Reshaping a minibinder for a phosphotransferase IIB component

An arginine sits on a strand of the target, a long, positively charged side chain beside a largely hydrophobic patch. The target is a phosphotransferase system IIB component from Clostridium, possibly a single domain of it, and the binder is an 80-residue minibinder. All structures and effects described here come from computation, not from experiment.

Target sequence: MNTELTKSAEDILGFIGYEDNIVSVGNCTTRLRLNLRDKRKVDVGQFKKVEGVLGIVETKEQLQIILEPKKAKILITEFKKVYEFKNRI

Starting binder: NEEEEGEASRDPIRLYFPKFEATLIRRGKVFRIPIRKASLSALPEAERNIAMVVRQDGFKVKSFEMSPKGNGYAAILRLQ

Modelled complex:
């Protein structure tokens, strides 16, 4: 589906350092939960222009992208699609 | 029992709210949140979003206060 949330998903992937920087992708209802190889590649400032993103939680172990509740289901679906496509060789 | 003296006590959880250019670092039950870029009219939305995120992580909010500070705002979020 070609939506503005597809663009958001692509932007998120780029702003966290692309697929090569991702160890695993998970989610809850309103958050993407990402284990990354190098969190210093994350460009948190760029997320202000990403539709659907409310906030970012950074812990020692994980990066979580907090999504607008009304958009979260679609955005998580779109992100996983974009990630799986680009993670294919 | 020495684990509480290790680096774990210095691994704060960092929350970024890019729309408001607000960053909070959780240390204990009080978060001090400098808000550098928000209009006065955007502050209620910022409060709702920050409180929602904190509650999603299992905390109960005791109070949320904002006041002008310098060229922006300072928010203090207290947990129960």
């Amino acid at each position: 589906m070609n939506t503005e949330l597809t663009k958001s998903a692509e932007d998120i992937l780029g702003f966290i350092g692309y697929e090569d920087n991702i160890v695993s992708v998970g989610n809850c209802t309103t958050r993407l939960r990402l284990n990354l190889r190098d969190k210093r590649k994350v460009d948190v400032g760029q997320f202000k222009k990403v539709e659907g993103v409310l906030g970012i939680v950074e812990t020692k172990e994980q990066l979580q992208i907090i999504l607008e509740p009304k958009k979260a289901k679609i955005l998580i679906t779109e992100f996983k699609k974009v990630y799986e496509f680009k993670n294919r060789i | 029992n020495e684990e509480e003296e290790g680096e774990a006590s210095r691994d704060p959880i960092r929350l970024y709210f890019p729309k408001f250019e607000a960053t909070l670092i959780r240390r204990g039950k009080v978060f001090r949140i400098p808000i550098r870029k928000a209009s006065l009219s955007a502050l209620p939305e910022a409060e709702r979003n920050i409180a929602m995120v904190v509650r999603q992580d299992g905390f109960k909010v005791k109070s949320f206060e904002m006041s002008p500070k310098g060229n922006g705002y300072a928010a203090i979020l207290r947990l129960q």

Each mutant is built from and compared with the parent, meaning the best design so far. The first parent is the starting binder, which cannot be placed reliably on the target.

The first mutant combines R14L, in the binder's first strand, with P18A in the following loop, and predicted affinity falls. A positive charge and a rigid proline are gone, but neither design has a trustworthy binding mode to show which matters.

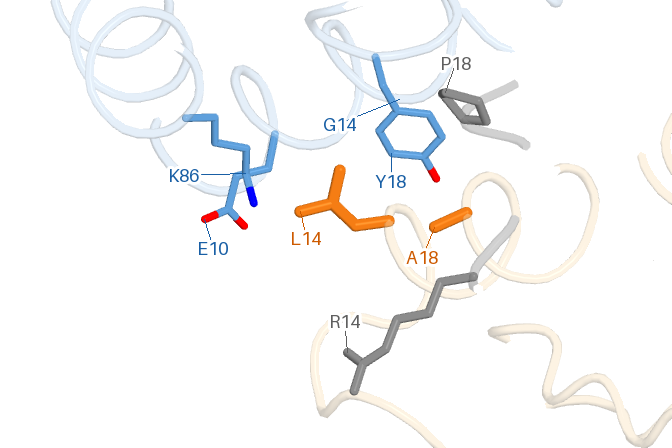
R14L and P18A, with the old binder laid onto the new pose, old side chains in gray, new ones in orange, and target Glu10, Gly14, Tyr18 and Lys86 in blue. In every panel, a dashed line is a polar contact in that particular model; some don't hold up in repeat predictions, and the text doesn't count them.

Pairing I13Q with R14K in the first strand leaves predicted affinity about the same. Position 13 turns polar and position 14 stays positive, while the placement remains uncertain.

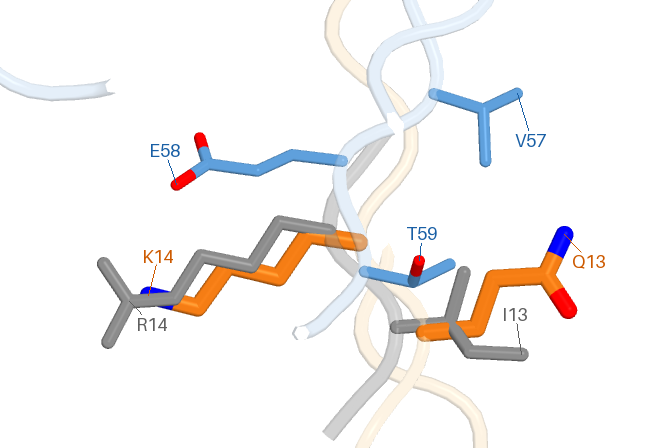
I13Q and R14K with target Val57, Glu58 and Thr59.

S67E, in the binder's fourth strand, performs much like the parent in silico. The added negative charge does not settle the binder on the target.

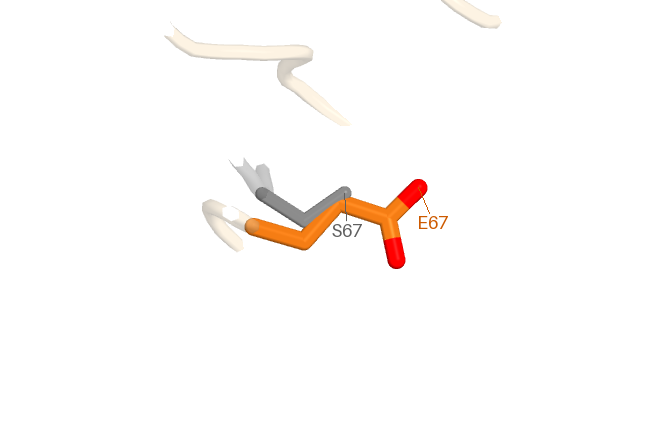
S67E, with no target residue close enough to draw.

With Y16R in the first strand, E21F in the second strand and D57T in the second helix, the binder is predicted to bind more weakly. Each replacement makes it more positive, but there are no dependable contacts to explain the loss.

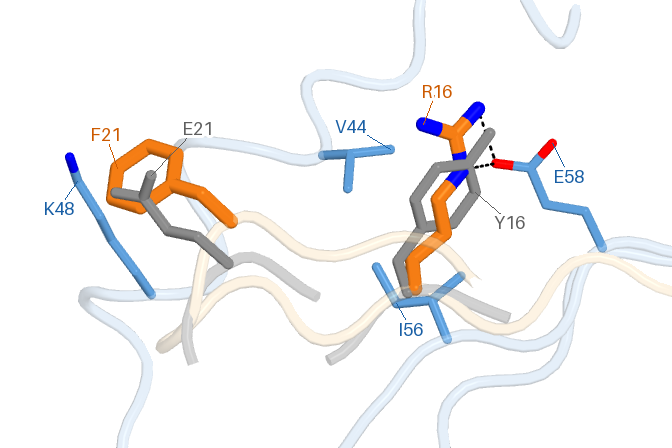
Y16R and E21F with target Val44, Lys48, Ile56 and Glu58.

L40E puts an acid in place of a hydrophobic residue in the second helix, and predicted affinity hardly moves. The binding mode is still unresolved.

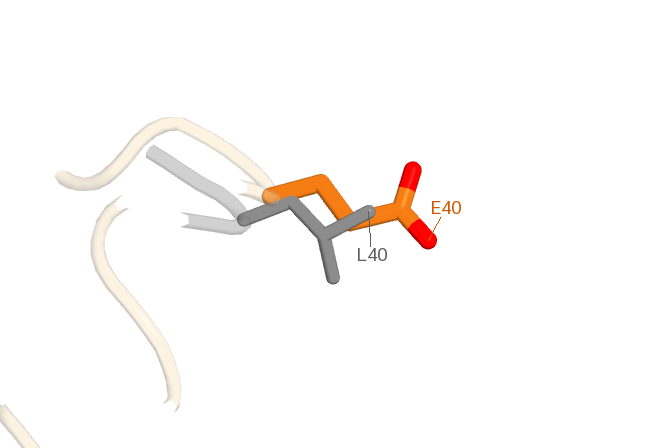
L40E, with no target residue within drawing range.

A mutant carrying I13M and F17D in the first strand and Q56V in the second helix underperforms in silico. It gives up an aromatic ring and a hydrogen-bonding amide, but the modelled complex is too uncertain to reveal a cause.

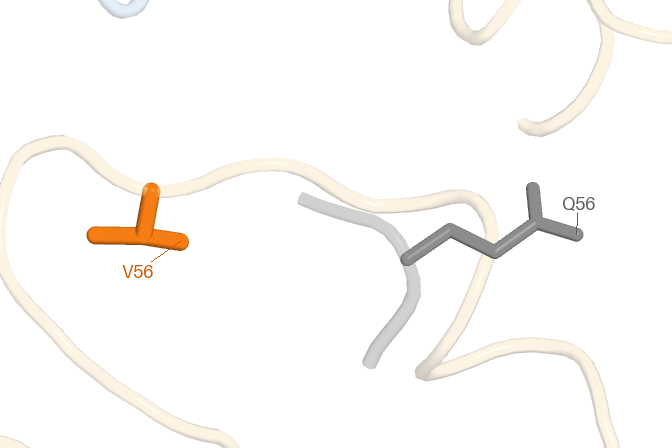
Q56V, with the old binder laid onto the new pose and no target residue near enough to show.

V53E brings a charge into the second helix, and predicted affinity falls. Again, no reliable interface exists to interpret.

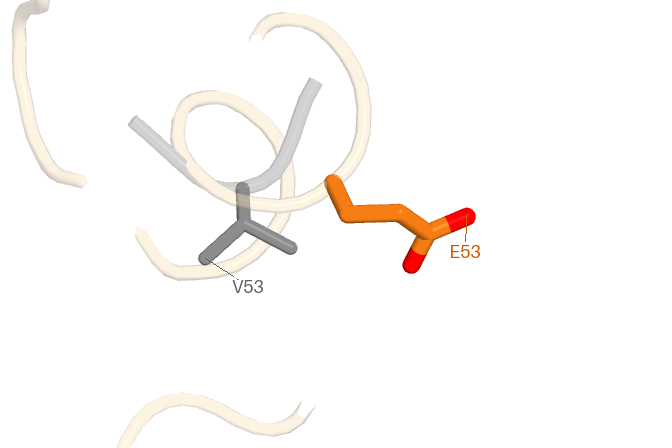
V53E, with the old binder overlaid on the new pose and no target residue in range.

I13T makes no appreciable difference to predicted affinity. Threonine keeps the branched shape that suits a strand and adds a hydroxyl, but the placement stays doubtful. The starting binder is still the parent.

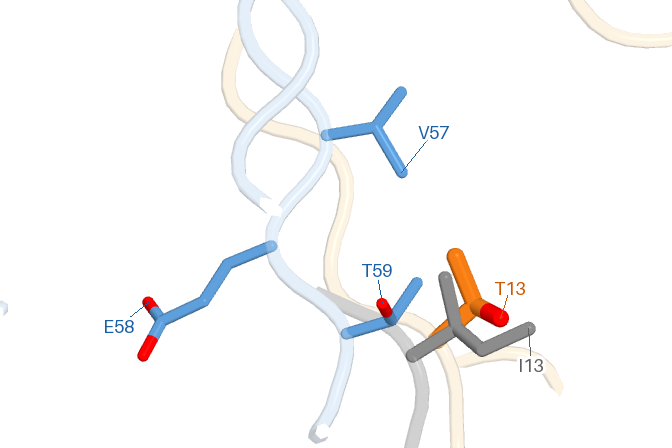
I13T with target Val57, Glu58 and Thr59.

When Y16N in the first strand joins V53L in the second helix, predicted affinity rises sharply. The binder now takes a defined position. Its Asn16 rests against Val44 and Phe47 on a target helix and forms a backbone-to-backbone hydrogen bond with target Ile56, the kind that pairs neighboring strands. Binder Leu53 meets target Ile66 in a hydrophobic contact. This mutant alone cannot divide the credit, and both replacements pass into the new parent.

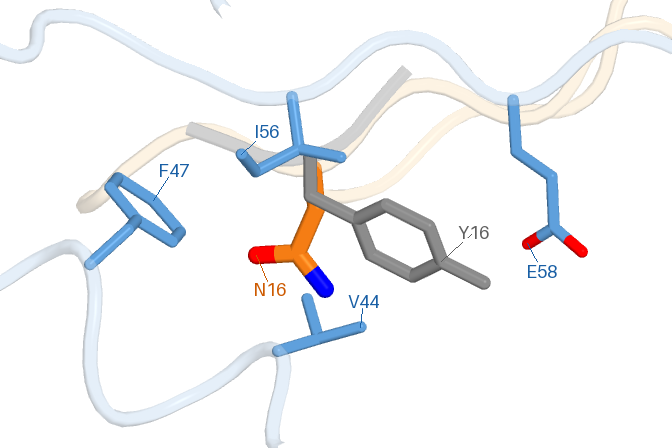
Y16N with target Val44, Phe47, Ile56 and Glu58.

P12S, in the loop before the first strand, together with the adjacent I13L, is predicted to bind far more weakly. Binder Pro12 only grazes target Glu58 and Thr59, and serine makes no lasting contact. Leu13 lies against Thr59 as isoleucine does. Nearby, binder Asp11 loses its salt bridge to target Lys60. Proline's rigidity may help aim that aspartate, although the two replacements cannot be separated.

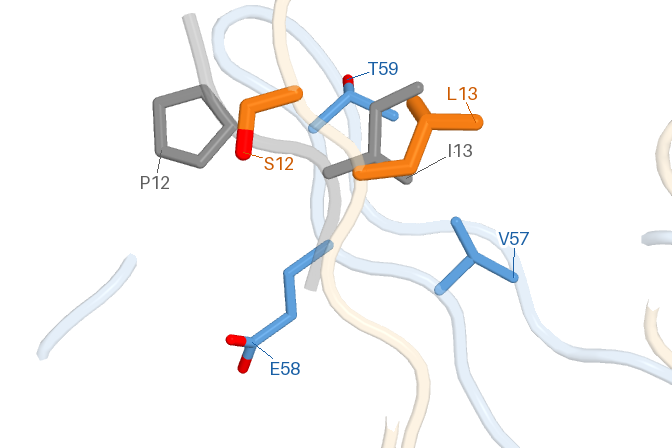
P12S and I13L with target Val57, Glu58 and Thr59.

The first-strand replacement L15M underperforms in silico. Leucine packs against target Val57, whereas methionine merely brushes Ile56 and Val57. Binder Leu53 gains contact with Val57, evidently without making up the difference. The branched leucine probably fits this surface better than a flexible, unbranched chain.

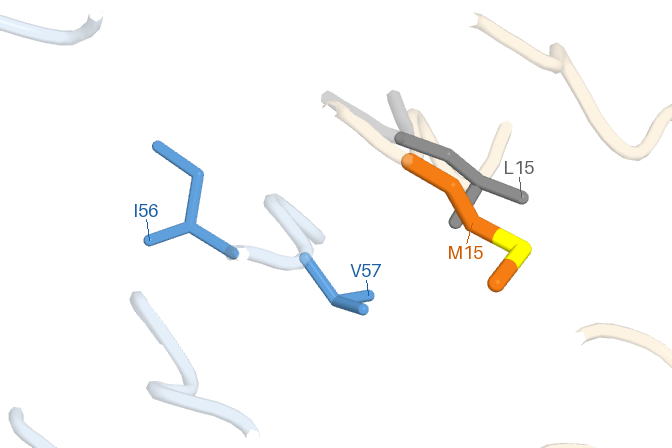
L15M with target Ile56 and Val57.

With L53E in the second helix, predicted affinity falls. Leucine's contact with target Ile66 gives way to a salt bridge with target Arg31 and packing against Val57. Binder Asn16 and Phe17 gain packing with target Ile56 and Ile66, respectively. However, binder Asn16 and Pro18 both leave target Phe47, and binder Gln56 loses its hydrogen bond to Arg31. The glutamate may compete for an arginine that already has partners, so that a new salt bridge costs more than it brings.

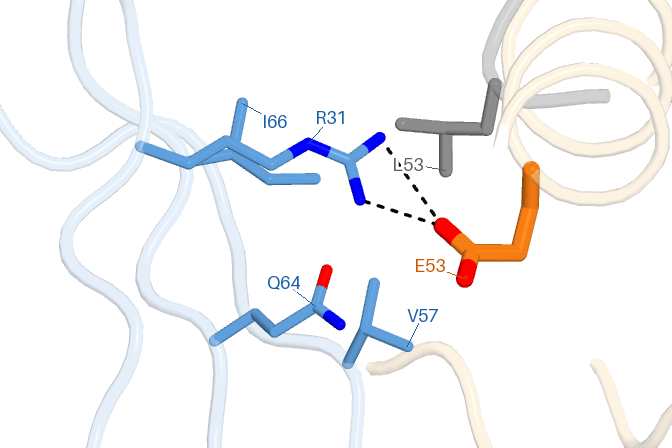
L53E with target Arg31, Val57, Gln64 and Ile66.

Combining L53I and D57Y in the same helix makes predicted affinity fall steeply. In the parent, Leu53 touches target Ile66 and Asp57 forms a salt bridge with target Arg31, while the mutant has no reliable placement at all. Losing the charge pair is a plausible cause, but the isoleucine may contribute.

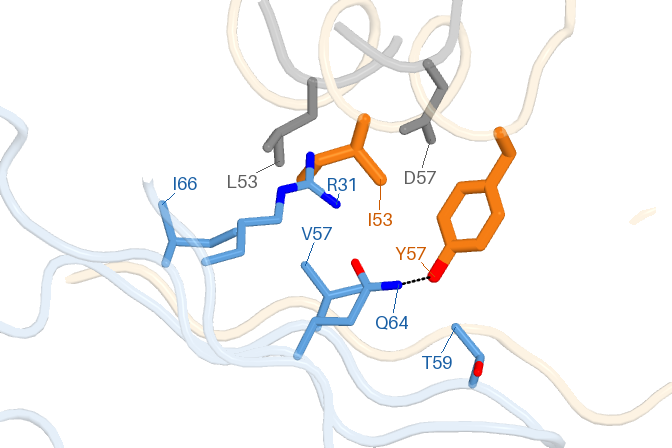
L53I and D57Y with target Arg31, Val57, Thr59, Gln64 and Ile66.

L53V restores the helix's original valine and outperforms the parent in silico. The smaller residue lies against target Val57 instead of Ile66, and its backbone hydrogen-bonds to target Arg31. Binder Phe17 now reaches Ile66, perhaps using room that leucine has vacated. This mutant becomes the parent. It differs from the start only by Y16N, so that replacement is sufficient for a large predicted gain without V53L.

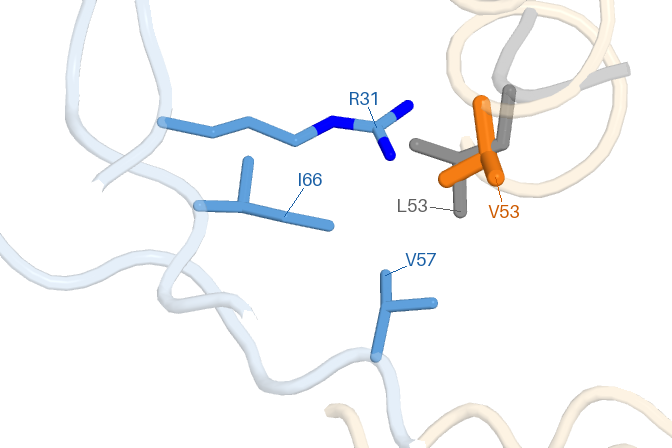
L53V with target Arg31, Val57 and Ile66.

The D57H mutant, altered one helical turn further along, is predicted to bind much more weakly. Aspartate's salt bridge to target Arg31 disappears, and histidine only skims target Val57, Thr59 and Gln64. The backbone hydrogen bond from binder Val53 to Arg31 goes too. This single replacement suggests that the arginine needs a negative partner here, which neither histidine nor the earlier tyrosine supplies.

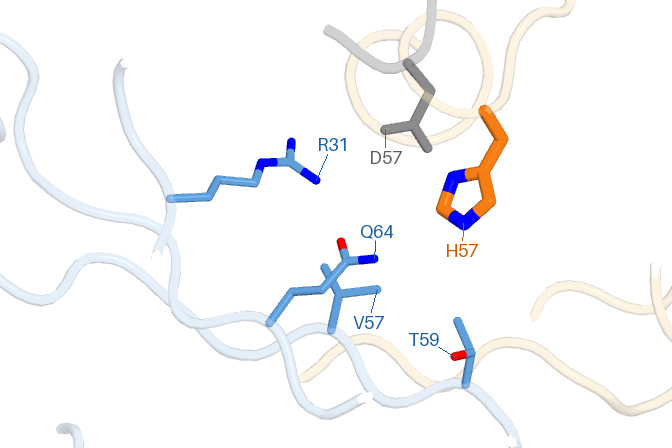
D57H with target Arg31, Val57, Thr59 and Gln64.

N16Y in the first strand, I25T in the second strand and L40E in the second helix arrive together, and predicted affinity rises. Binder Tyr16 keeps the contact with target Val44 and the backbone bond to Ile56. It gives up Phe47, but packs against Ile56 and hydrogen-bonds to target Glu58, as suits a ring tipped with a hydroxyl. Binder positions 25 and 40 make no persistent target contact before or after. All three replacements are kept, and this comparison cannot single out one of them.

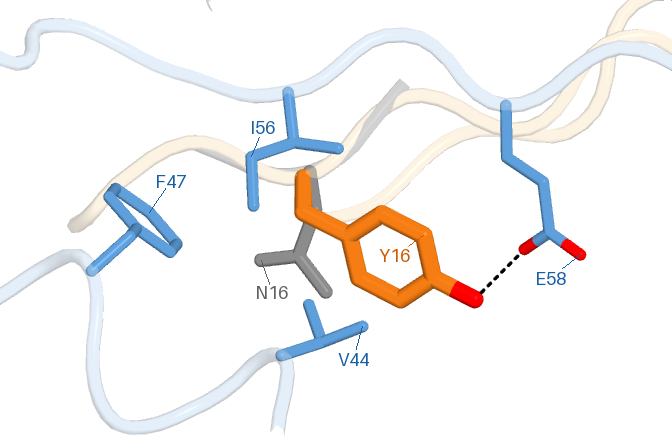
N16Y with target Val44, Phe47, Ile56 and Glu58.

This mutant is the best design overall, with a confidently modelled interface, and it is predicted to bind far more tightly than the start. Yet positions 16 and 53 have reverted, leaving only I25T and L40E as net changes. Since L40E alone makes little difference, the comparison points to I25T, at least in the company of Glu40. The contacts do not explain this, though an indirect effect on the binder's fold is possible.

Final binder: NEEEEGEASRDPIRLYFPKFEATLTRRGKVFRIPIRKASESALPEAERNIAMVVRQDGFKVKSFEMSPKGNGYAAILRLQ

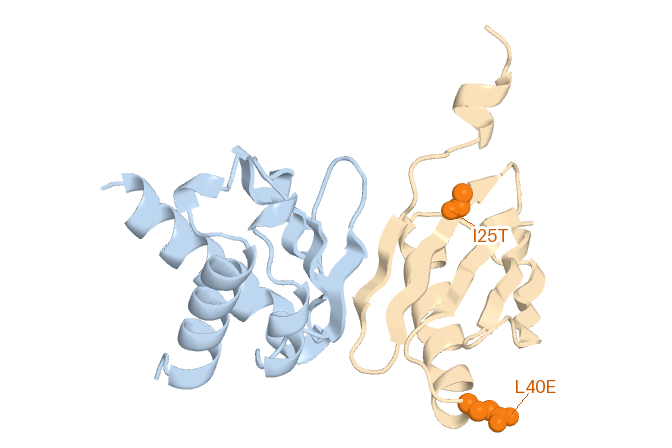
The whole final complex, with the target pale blue, the binder pale orange and the side chains changed by I25T and L40E as orange spheres.

For this target, the predictions favor a binder strand that pairs through its backbone, from positions 14 and 16, with target Glu58 and Ile56. Nonpolar side chains surround that pairing: binder Ile13 on target Thr59, Leu15 on Val57, Phe17 on Leu54, Gly55 and Ile66, and Pro18 on Phe47. Position 16 can be asparagine or tyrosine, depending on the rest of the sequence. On the binder's helix, Met52 covers target Ile66, and a small hydrophobic valine at 53 suits target Val57.

The predictions also favor acids facing the target's positive charges: binder Asp57, supported by Gln56, at Arg31, and binder Asp11 at Lys60. Away from the interface, they support keeping Thr25 with Glu40. They argue against methionine at 15, glutamate at 53, the combination of serine at 12 with leucine at 13, and giving up the negative charge at 57.